# Exploring a minibinder's interface with an Agrobacterium phosphoribosyltransferase

The target is an Agrobacterium phosphoribosyltransferase, or possibly one domain of it: MEIIRSKIQFDLVVPLPSSANLSKIVCRACVRAGDPVPHVHALRKITVRNALHQAQQYRKLSGSKDLDRLIRSLKASSQNAIFQMKELDRSERRIMNPFEVDVAQTHHLAGANVLLTDDIASSGRSLSCAAQLCVQYGAASVVAVCLLSQNP

The starting binder is a 71-residue miniprotein: SEEEKIKKVLEAAKNFYLQIKPIFNKDPETIYKIFKEILAEYLKSKGYSDKFIERVLALFLKYKKEEEKKN

The predicted pose of the binder on its target:
Amino acid sequence: MEIIRSKIQFDLVVPLPSSANLSKIVCRACVRAGDPVPHVHALRKITVRNALHQAQQYRKLSGSKDLDRLIRSLKASSQNAIFQMKELDRSERRIMNPFEVDVAQTHHLAGANVLLTDDIASSGRSLSCAAQLCVQYGAASVVAVCLLSQNP
Amino acid sequence: SEEEKIKKVLEAAKNFYLQIKPIFNKDPETIYKIFKEILAEYLKSKGYSDKFIERVLALFLKYKKEEEKKN
């Protein structure tokens, strides 16, 4: 019996923010293979204002001081700037989610089998955060791929 | 150094190949062709020369053949 399942195991490609190049390339390869899959920029980075809100809510709900350094830093930063994970310590990274779903794109996630793409090797935390959001908005499955690049 | 860049990119290529094998439900030769297209196009988009890309792909093929012999 010939291989009867030649279909790819995802139906939507979602890049991590700032990493859209790989998603486009993957989608073109899917077209060439006869299995076109859309890509959708469903995820974006949060602002400093939203990161501050998230951290303050965590402190309020948990009673933990783990984010006190971060809260002070975020208060001193431009509130409309994009929040960056690069300066978080290990414990802060465990708590913070640097992403949000673009509300205009939420309908694409419902029931989708999502492939997350990340151009630059990030920690597993960034991919976990992105995956959690996809599931929260109704994705049926989430699988991730990334390239381990030597340069950002 | 160029040799260090090749080693890093080759390791990234190996890891990427292992990630995409289970998600493309196709025969192994088709998956390898998809992998090569994605990797070559990505490296080109990042400014790597055609010669650099050709060398990475040649080294990857050597690695792939050696892995197949272990079975």

The site spans a target helix from Asn21 to Ala33, a strand from Val143 to Cys146 with the loop after it, and a loop from Arg5 to Phe10. The binder meets it with its first two helices and the connection between them. All structures and binding outcomes here are model predictions, and none is an assay measurement.

Each mutant is built on the current lead, initially the starting binder, and compared with it. Its replacements are kept only if it becomes the lead.

## 1. Binder Val9 and Lys26

This mutant has threonine in place of both Val9, which grazes target Gln150, and Lys26, which forms a salt bridge with target Asp35. The pair yields a looser predicted binder.

Neither threonine makes a steady contact. Binder Phe24 also loses target Phe10, and binder Asn25 loses target Arg5. Removing the charge pair may loosen this whole loop region.

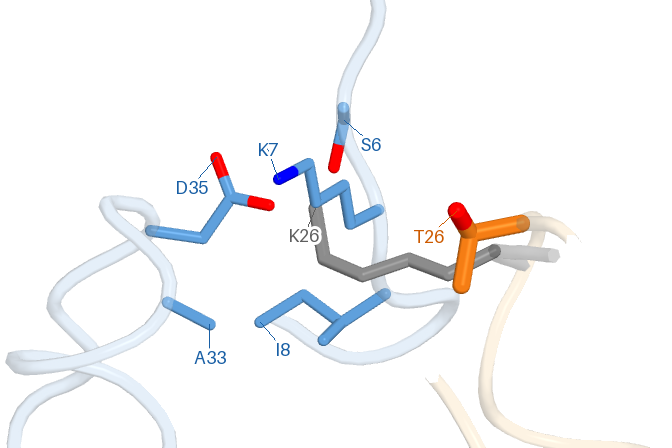
Threonine in place of Lys26 near target Lys7 and Asp35, with the old side chain gray, the new one orange and target residues blue. In every panel, a dashed line is a polar contact in that particular model; some don't hold up in repeat predictions, and the text doesn't count them.

## 2. Binder Ala12 and Phe16

Leucine goes in place of Ala12, which lies against target Leu148, and alanine in place of Phe16, which covers target Val145 and Leu147. The computed verdict is a large loss.

Leu12 keeps its predecessor's partner, but Ala16 reaches only target Leu147. A methyl group probably cannot cover the hydrophobic surface that the ring did, though leucine could also crowd its spot.

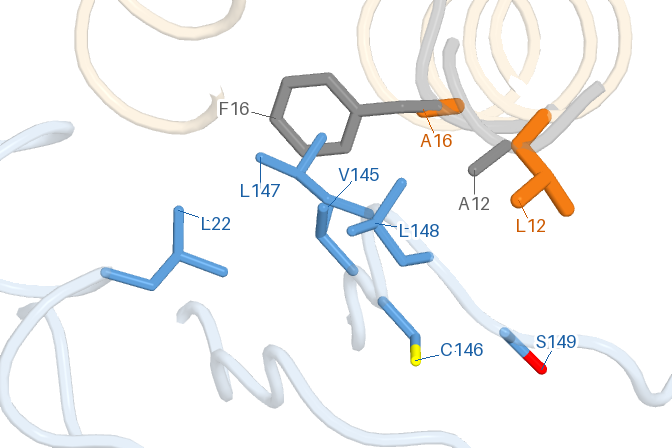
Alanine in place of Phe16 and leucine in place of Ala12, beside target Val145, Leu147 and Leu148.

## 3. Binder Gln19 and Glu41

Valine stands in place of Gln19, which touches target Val145 and hydrogen-bonds to the target's Cys146 backbone. Phenylalanine stands in place of Glu41, which rests on target Ile25 and pairs with target Arg28 and Arg32. With these, the binder is predicted to grip far worse.

The model finds no reliable placement. Neither new side chain can form the old polar bonds, a plausible cause.

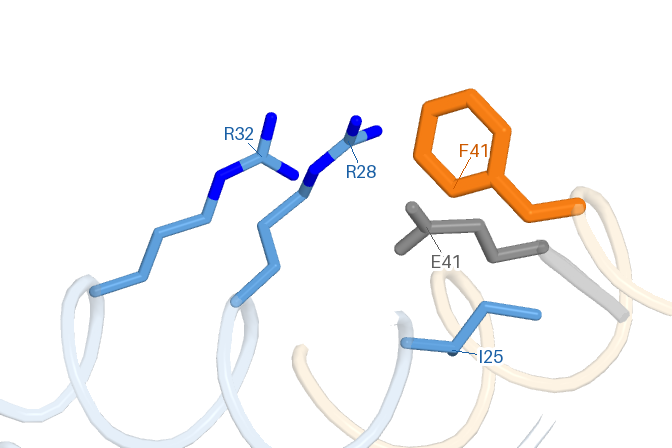
Phenylalanine in place of Glu41, with target Ile25, Arg28 and Arg32.

## 4. Binder Lys8 and Ile23

Here tyrosine is in place of Lys8, which has no steady contact. Valine is in place of Ile23, which touches target Phe10 and Leu115 and bonds backbone to backbone with target Gln9. The model indicates a probable improvement, and this mutant becomes the current lead.

Tyr8 lies against target Leu148 and Asn151, while Val23 keeps the old contacts and adds target Val143. The added ring, the smaller branched side chain or both may improve the fit.

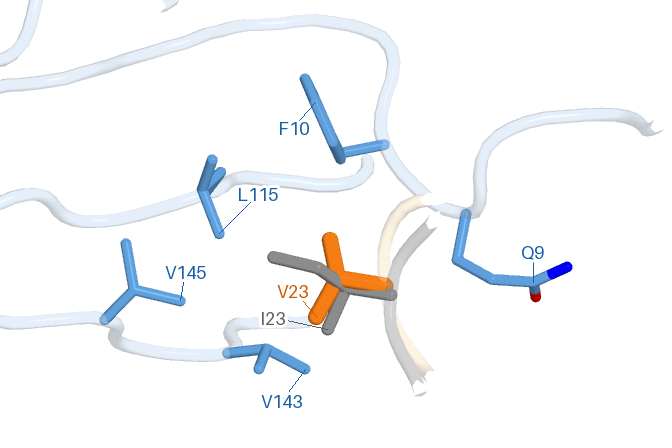
Valine in place of Ile23, among target Gln9, Phe10, Leu115 and Val143.

## 5. Binder Gln19 and Tyr42

Valine in place of Gln19, the partner of target Val145 and Cys146, now accompanies methionine in place of Tyr42. That tyrosine nestles among target Leu22, Ile25, Asp119 and Leu147 and hydrogen-bonds to the Asp119 backbone. The predicted outcome is a large loss of binding.

No convincing complex emerges. Both replacements remove a hydrogen bond to the target backbone, which may help position the two helices.

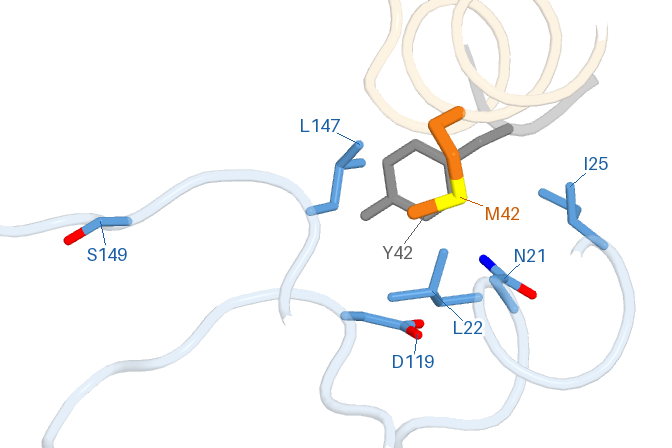
Methionine in place of Tyr42, with target Leu22, Ile25, Asp119 and Leu147.

## 6. Binder Tyr42 and Tyr48

This mutant carries glutamine in place of Tyr42, the partner of target Asp119 and nearby hydrophobic residues, and phenylalanine in place of Tyr48, which brushes target Asn151. The modelled association seems to deteriorate sharply.

Gln42 keeps the hydrophobic neighbors and bonds to target Asn21, but loses target Asp119. Phe48 has no steady partner. Glutamine probably fills this pocket less well than a ring tipped with a hydroxyl.

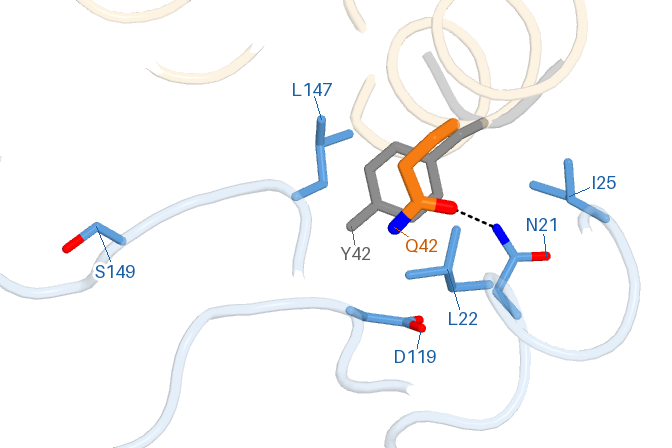
Glutamine in place of Tyr42, with target Asn21, Leu22, Ile25, Asp119 and Leu147.

## 7. Binder Gln19 and Asp27

Leucine goes in place of Gln19, which contacts target Val145 and Cys146, and asparagine in place of Asp27, which has no lasting contact. Together they yield a much looser predicted binder.

Leu19 still touches target Val145 but cannot bond to the backbone, and Asn27 gains no partner. Hydrophobic contact alone seems a poor substitute for the glutamine amide.

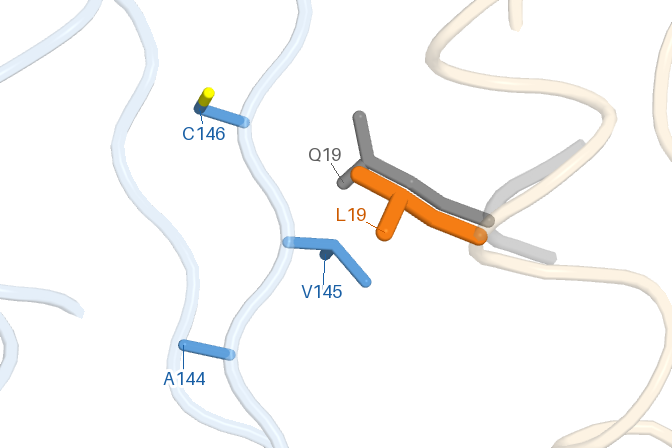
Leucine in place of Gln19, beside target Ala144, Val145 and Cys146.

## 8. Binder Tyr8 and Lys26

The replacements are leucine in place of Tyr8, which touches target Leu148 and Asn151, and glutamate in place of Lys26, which pairs with target Asp35. The computed verdict is a heavy loss.

Leu8 makes no steady contact, Glu26 trades the salt bridge for a contact with target Lys7, and binder Leu39 loses target Leu147. Both the missing ring and a negative charge near the target's aspartate could contribute.

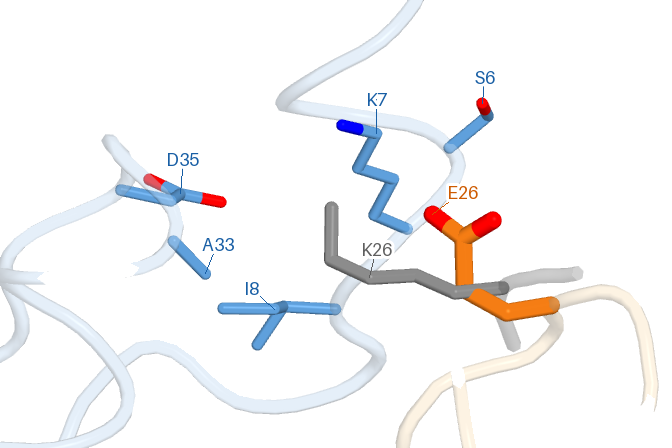
Glutamate in place of Lys26, near target Lys7 and Asp35.

## 9. Binder Phe16 and Lys26

Asparagine stands in place of Phe16, which covers target Val145 and Leu147, and arginine in place of Lys26, the partner of target Asp35. With these, the predicted grip is far worse.

Arg26 preserves the salt bridge. Asn16 loses target Val145 and bonds to the target's Cys146 backbone, while binder Gln19 loses both those partners. This disruption along the strand is the likelier cause, though arginine is not tested alone.

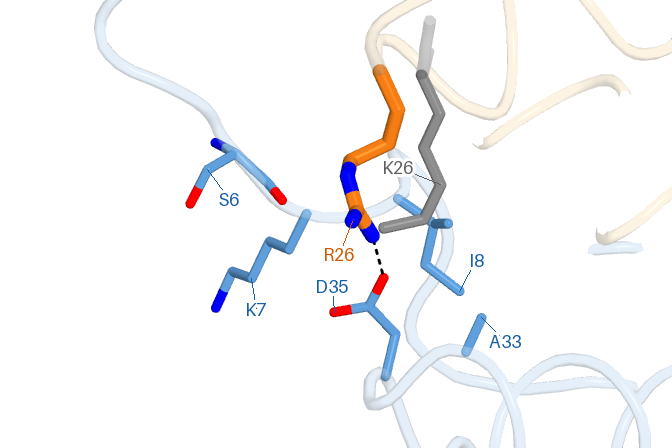
Arginine in place of Lys26, near target Lys7 and Asp35.

## 10. Binder Lys26 and Glu41

Glutamate in place of Lys26, which pairs with target Asp35, joins histidine in place of Glu41, which pairs with target Arg28 and Arg32. The prediction is a probable severe impairment.

Glu26 has no steady partner, and His41 keeps only target Ile25. Losing complementary charges at both positions probably explains the decline.

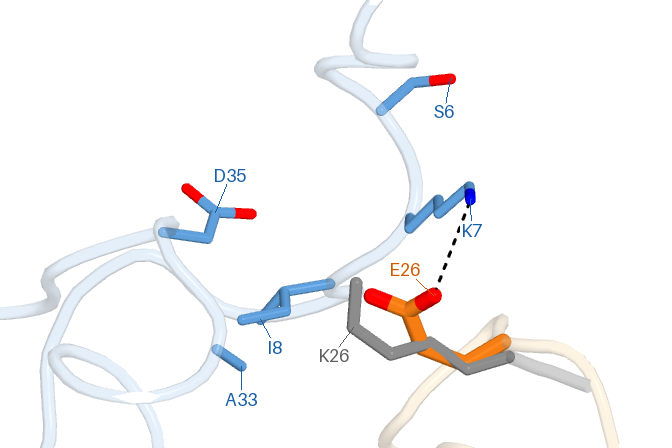
Glutamate in place of Lys26, with target Ser6, Lys7, Ile8, Ala33 and Asp35.

## 11. Binder Lys5 and Gln19

This mutant has glutamate in place of Lys5, which grazes target Pro152, and tyrosine in place of Gln19, which contacts target Val145 and Cys146. The expected outcome is a large loss of binding.

Glu5 finds no lasting contact. Tyr19 touches target Val145 but misses the backbone bond, suggesting that a hydroxyl on a long, rigid ring cannot reproduce the amide's geometry.

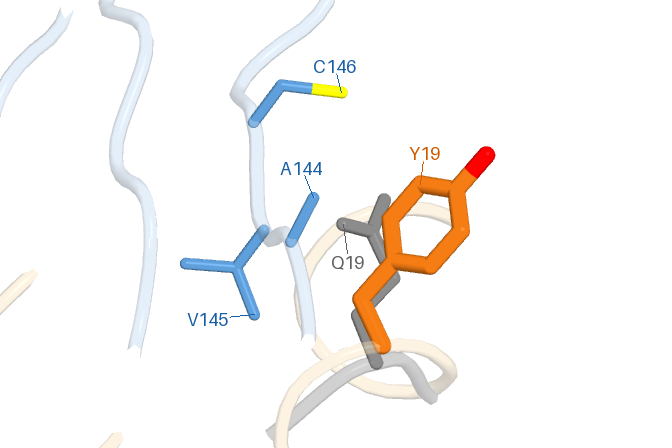
Tyrosine in place of Gln19, beside target Val145 and Cys146.

## 12. Binder Asn25 and Glu41

Isoleucine goes in place of Asn25, which touches target Gln9, and glutamine in place of Glu41, which meets target Ile25, Arg28 and Arg32. The modelled association seems to weaken greatly.

Ile25 of the binder adds packing and a backbone bond with target Lys7, but Gln41 loses the salt bridges. Since glutamine is nearly the same shape as glutamate, the missing charge is a likely culprit.

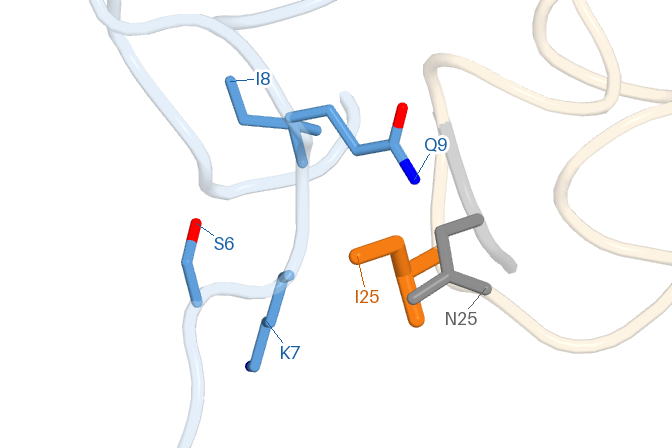
Isoleucine in place of Asn25, beside target Lys7 and Gln9.

## 13. Binder Lys5 and Phe24

Glutamine stands in place of Lys5, which brushes target Pro152, and leucine in place of Phe24, which touches target Ile8, Phe10 and Cys30. The pair yields a tighter predicted binder, which becomes the current lead.

Gln5 has no steady contact, and Leu24 keeps only target Ile8 and Phe10. Binder Lys26 now lies near the like charge of target Arg5. These contacts do not explain the gain.

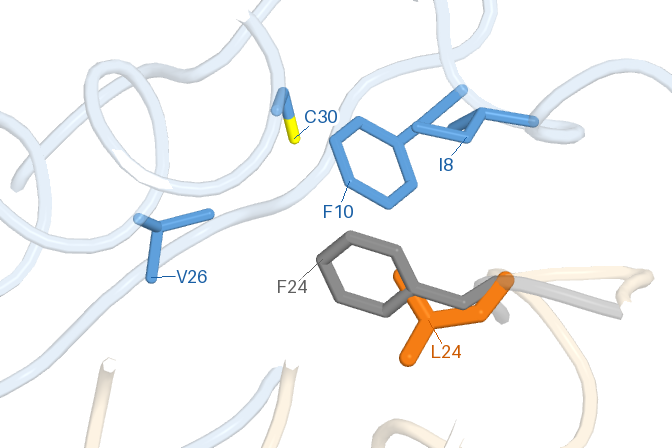
Leucine in place of Phe24, among target Ile8, Phe10, Val26 and Cys30.

## 14. Binder Glu37 and Leu61

Aspartate goes in place of both Glu37, which pairs with target Arg32, and Leu61, which has no steady target contact. The computed verdict is a loss.

Asp37 keeps the salt bridge and Asp61 gains no partner, so the contacts reveal no cause. Aspartate forms helices poorly and may destabilize the binder at either position.

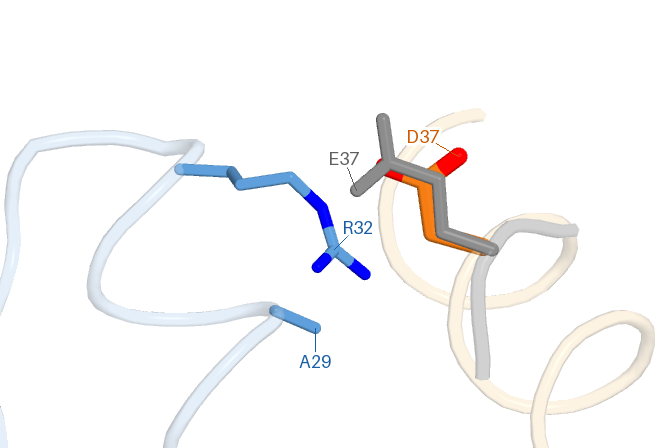
Aspartate in place of Glu37, near target Ala29 and Arg32.

## 15. Binder Lys26 and Tyr42

Valine is in place of Lys26, which now bonds to the target's Ser6 backbone as well as Asp35. Histidine is in place of Tyr42, whose pocket by target Asp119 now includes target Leu148. With these, the binder is predicted to grip much worse.

Its position on the target becomes uncertain. Valine cannot form the salt bridge, and histidine is probably too short to match tyrosine's reach.

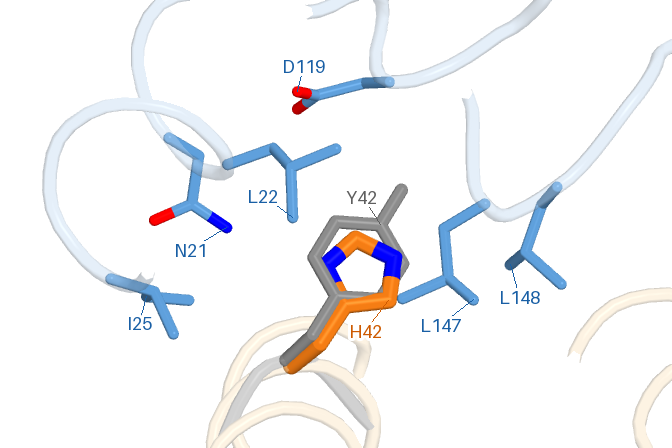
Histidine in place of Tyr42, overlaid on the earlier design's pose, with target Leu22, Ile25, Asp119 and Leu147.

## 16. Binder Asn25 and Ile34

Glutamate goes in place of Asn25, which now hydrogen-bonds with target Ser6 and Lys7 and touches target Gln9. Valine goes in place of Ile34, which rests on target Ala33. The model indicates a probable large impairment.

Glu25 bonds to target Gln9 but loses the other two partners, and Val34 only grazes target Ala29 and Ala33. Binder Leu24 also loses target Ile8, and binder Glu41 loses target Arg32. The loop and adjoining helix may both sit less snugly.

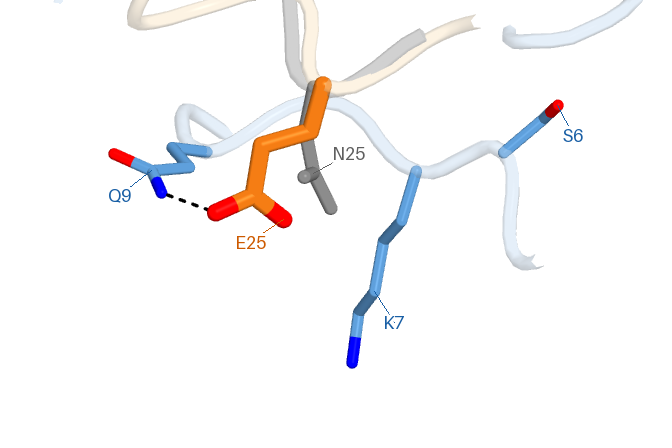
Glutamate in place of Asn25, beside target Ser6, Lys7 and Gln9.

## What the predictions favor

The best design is mutant 13, which carries Gln5, Tyr8, Val23 and Leu24 and is predicted to bind better than the start, with a confidently modelled interface: SEEEQIKYVLEAAKNFYLQIKPVLNKDPETIYKIFKEILAEYLKSKGYSDKFIERVLALFLKYKKEEEKKN

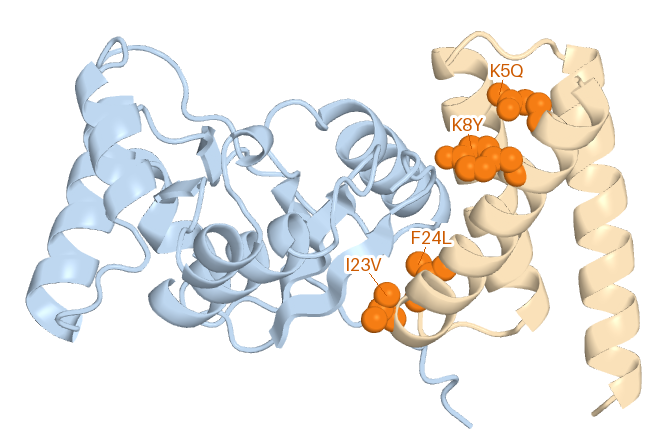
The whole final complex, with the target pale blue, the binder pale orange and the side chains that differ from the start as orange spheres.

Replacements come in pairs throughout, so each position's preference is an inference. Along the target strand and its following loop, the predictions favor a large hydrophobic side chain at binder position 16 and glutamine at 19, bonding to the target's Cys146 backbone. They also favor tyrosine at 8, which finally bonds to the target's Ser149 backbone. Near target Phe10, medium-sized aliphatic residues suit binder positions 23 and 24, followed by Asn25 along the target loop and Lys26 facing target Asp35.

On the binder's second helix, Ile34, Ile38 and Leu39 supply hydrophobic contact, Glu37 and Glu41 complement the target's arginines, and Tyr42 combines packing with a bond to the target's Asp119 backbone. The predictions argue against shrinking Phe16 or Tyr42, removing the charges of Lys26 or Glu41, and trading Gln19's hydrogen bond for hydrophobic bulk.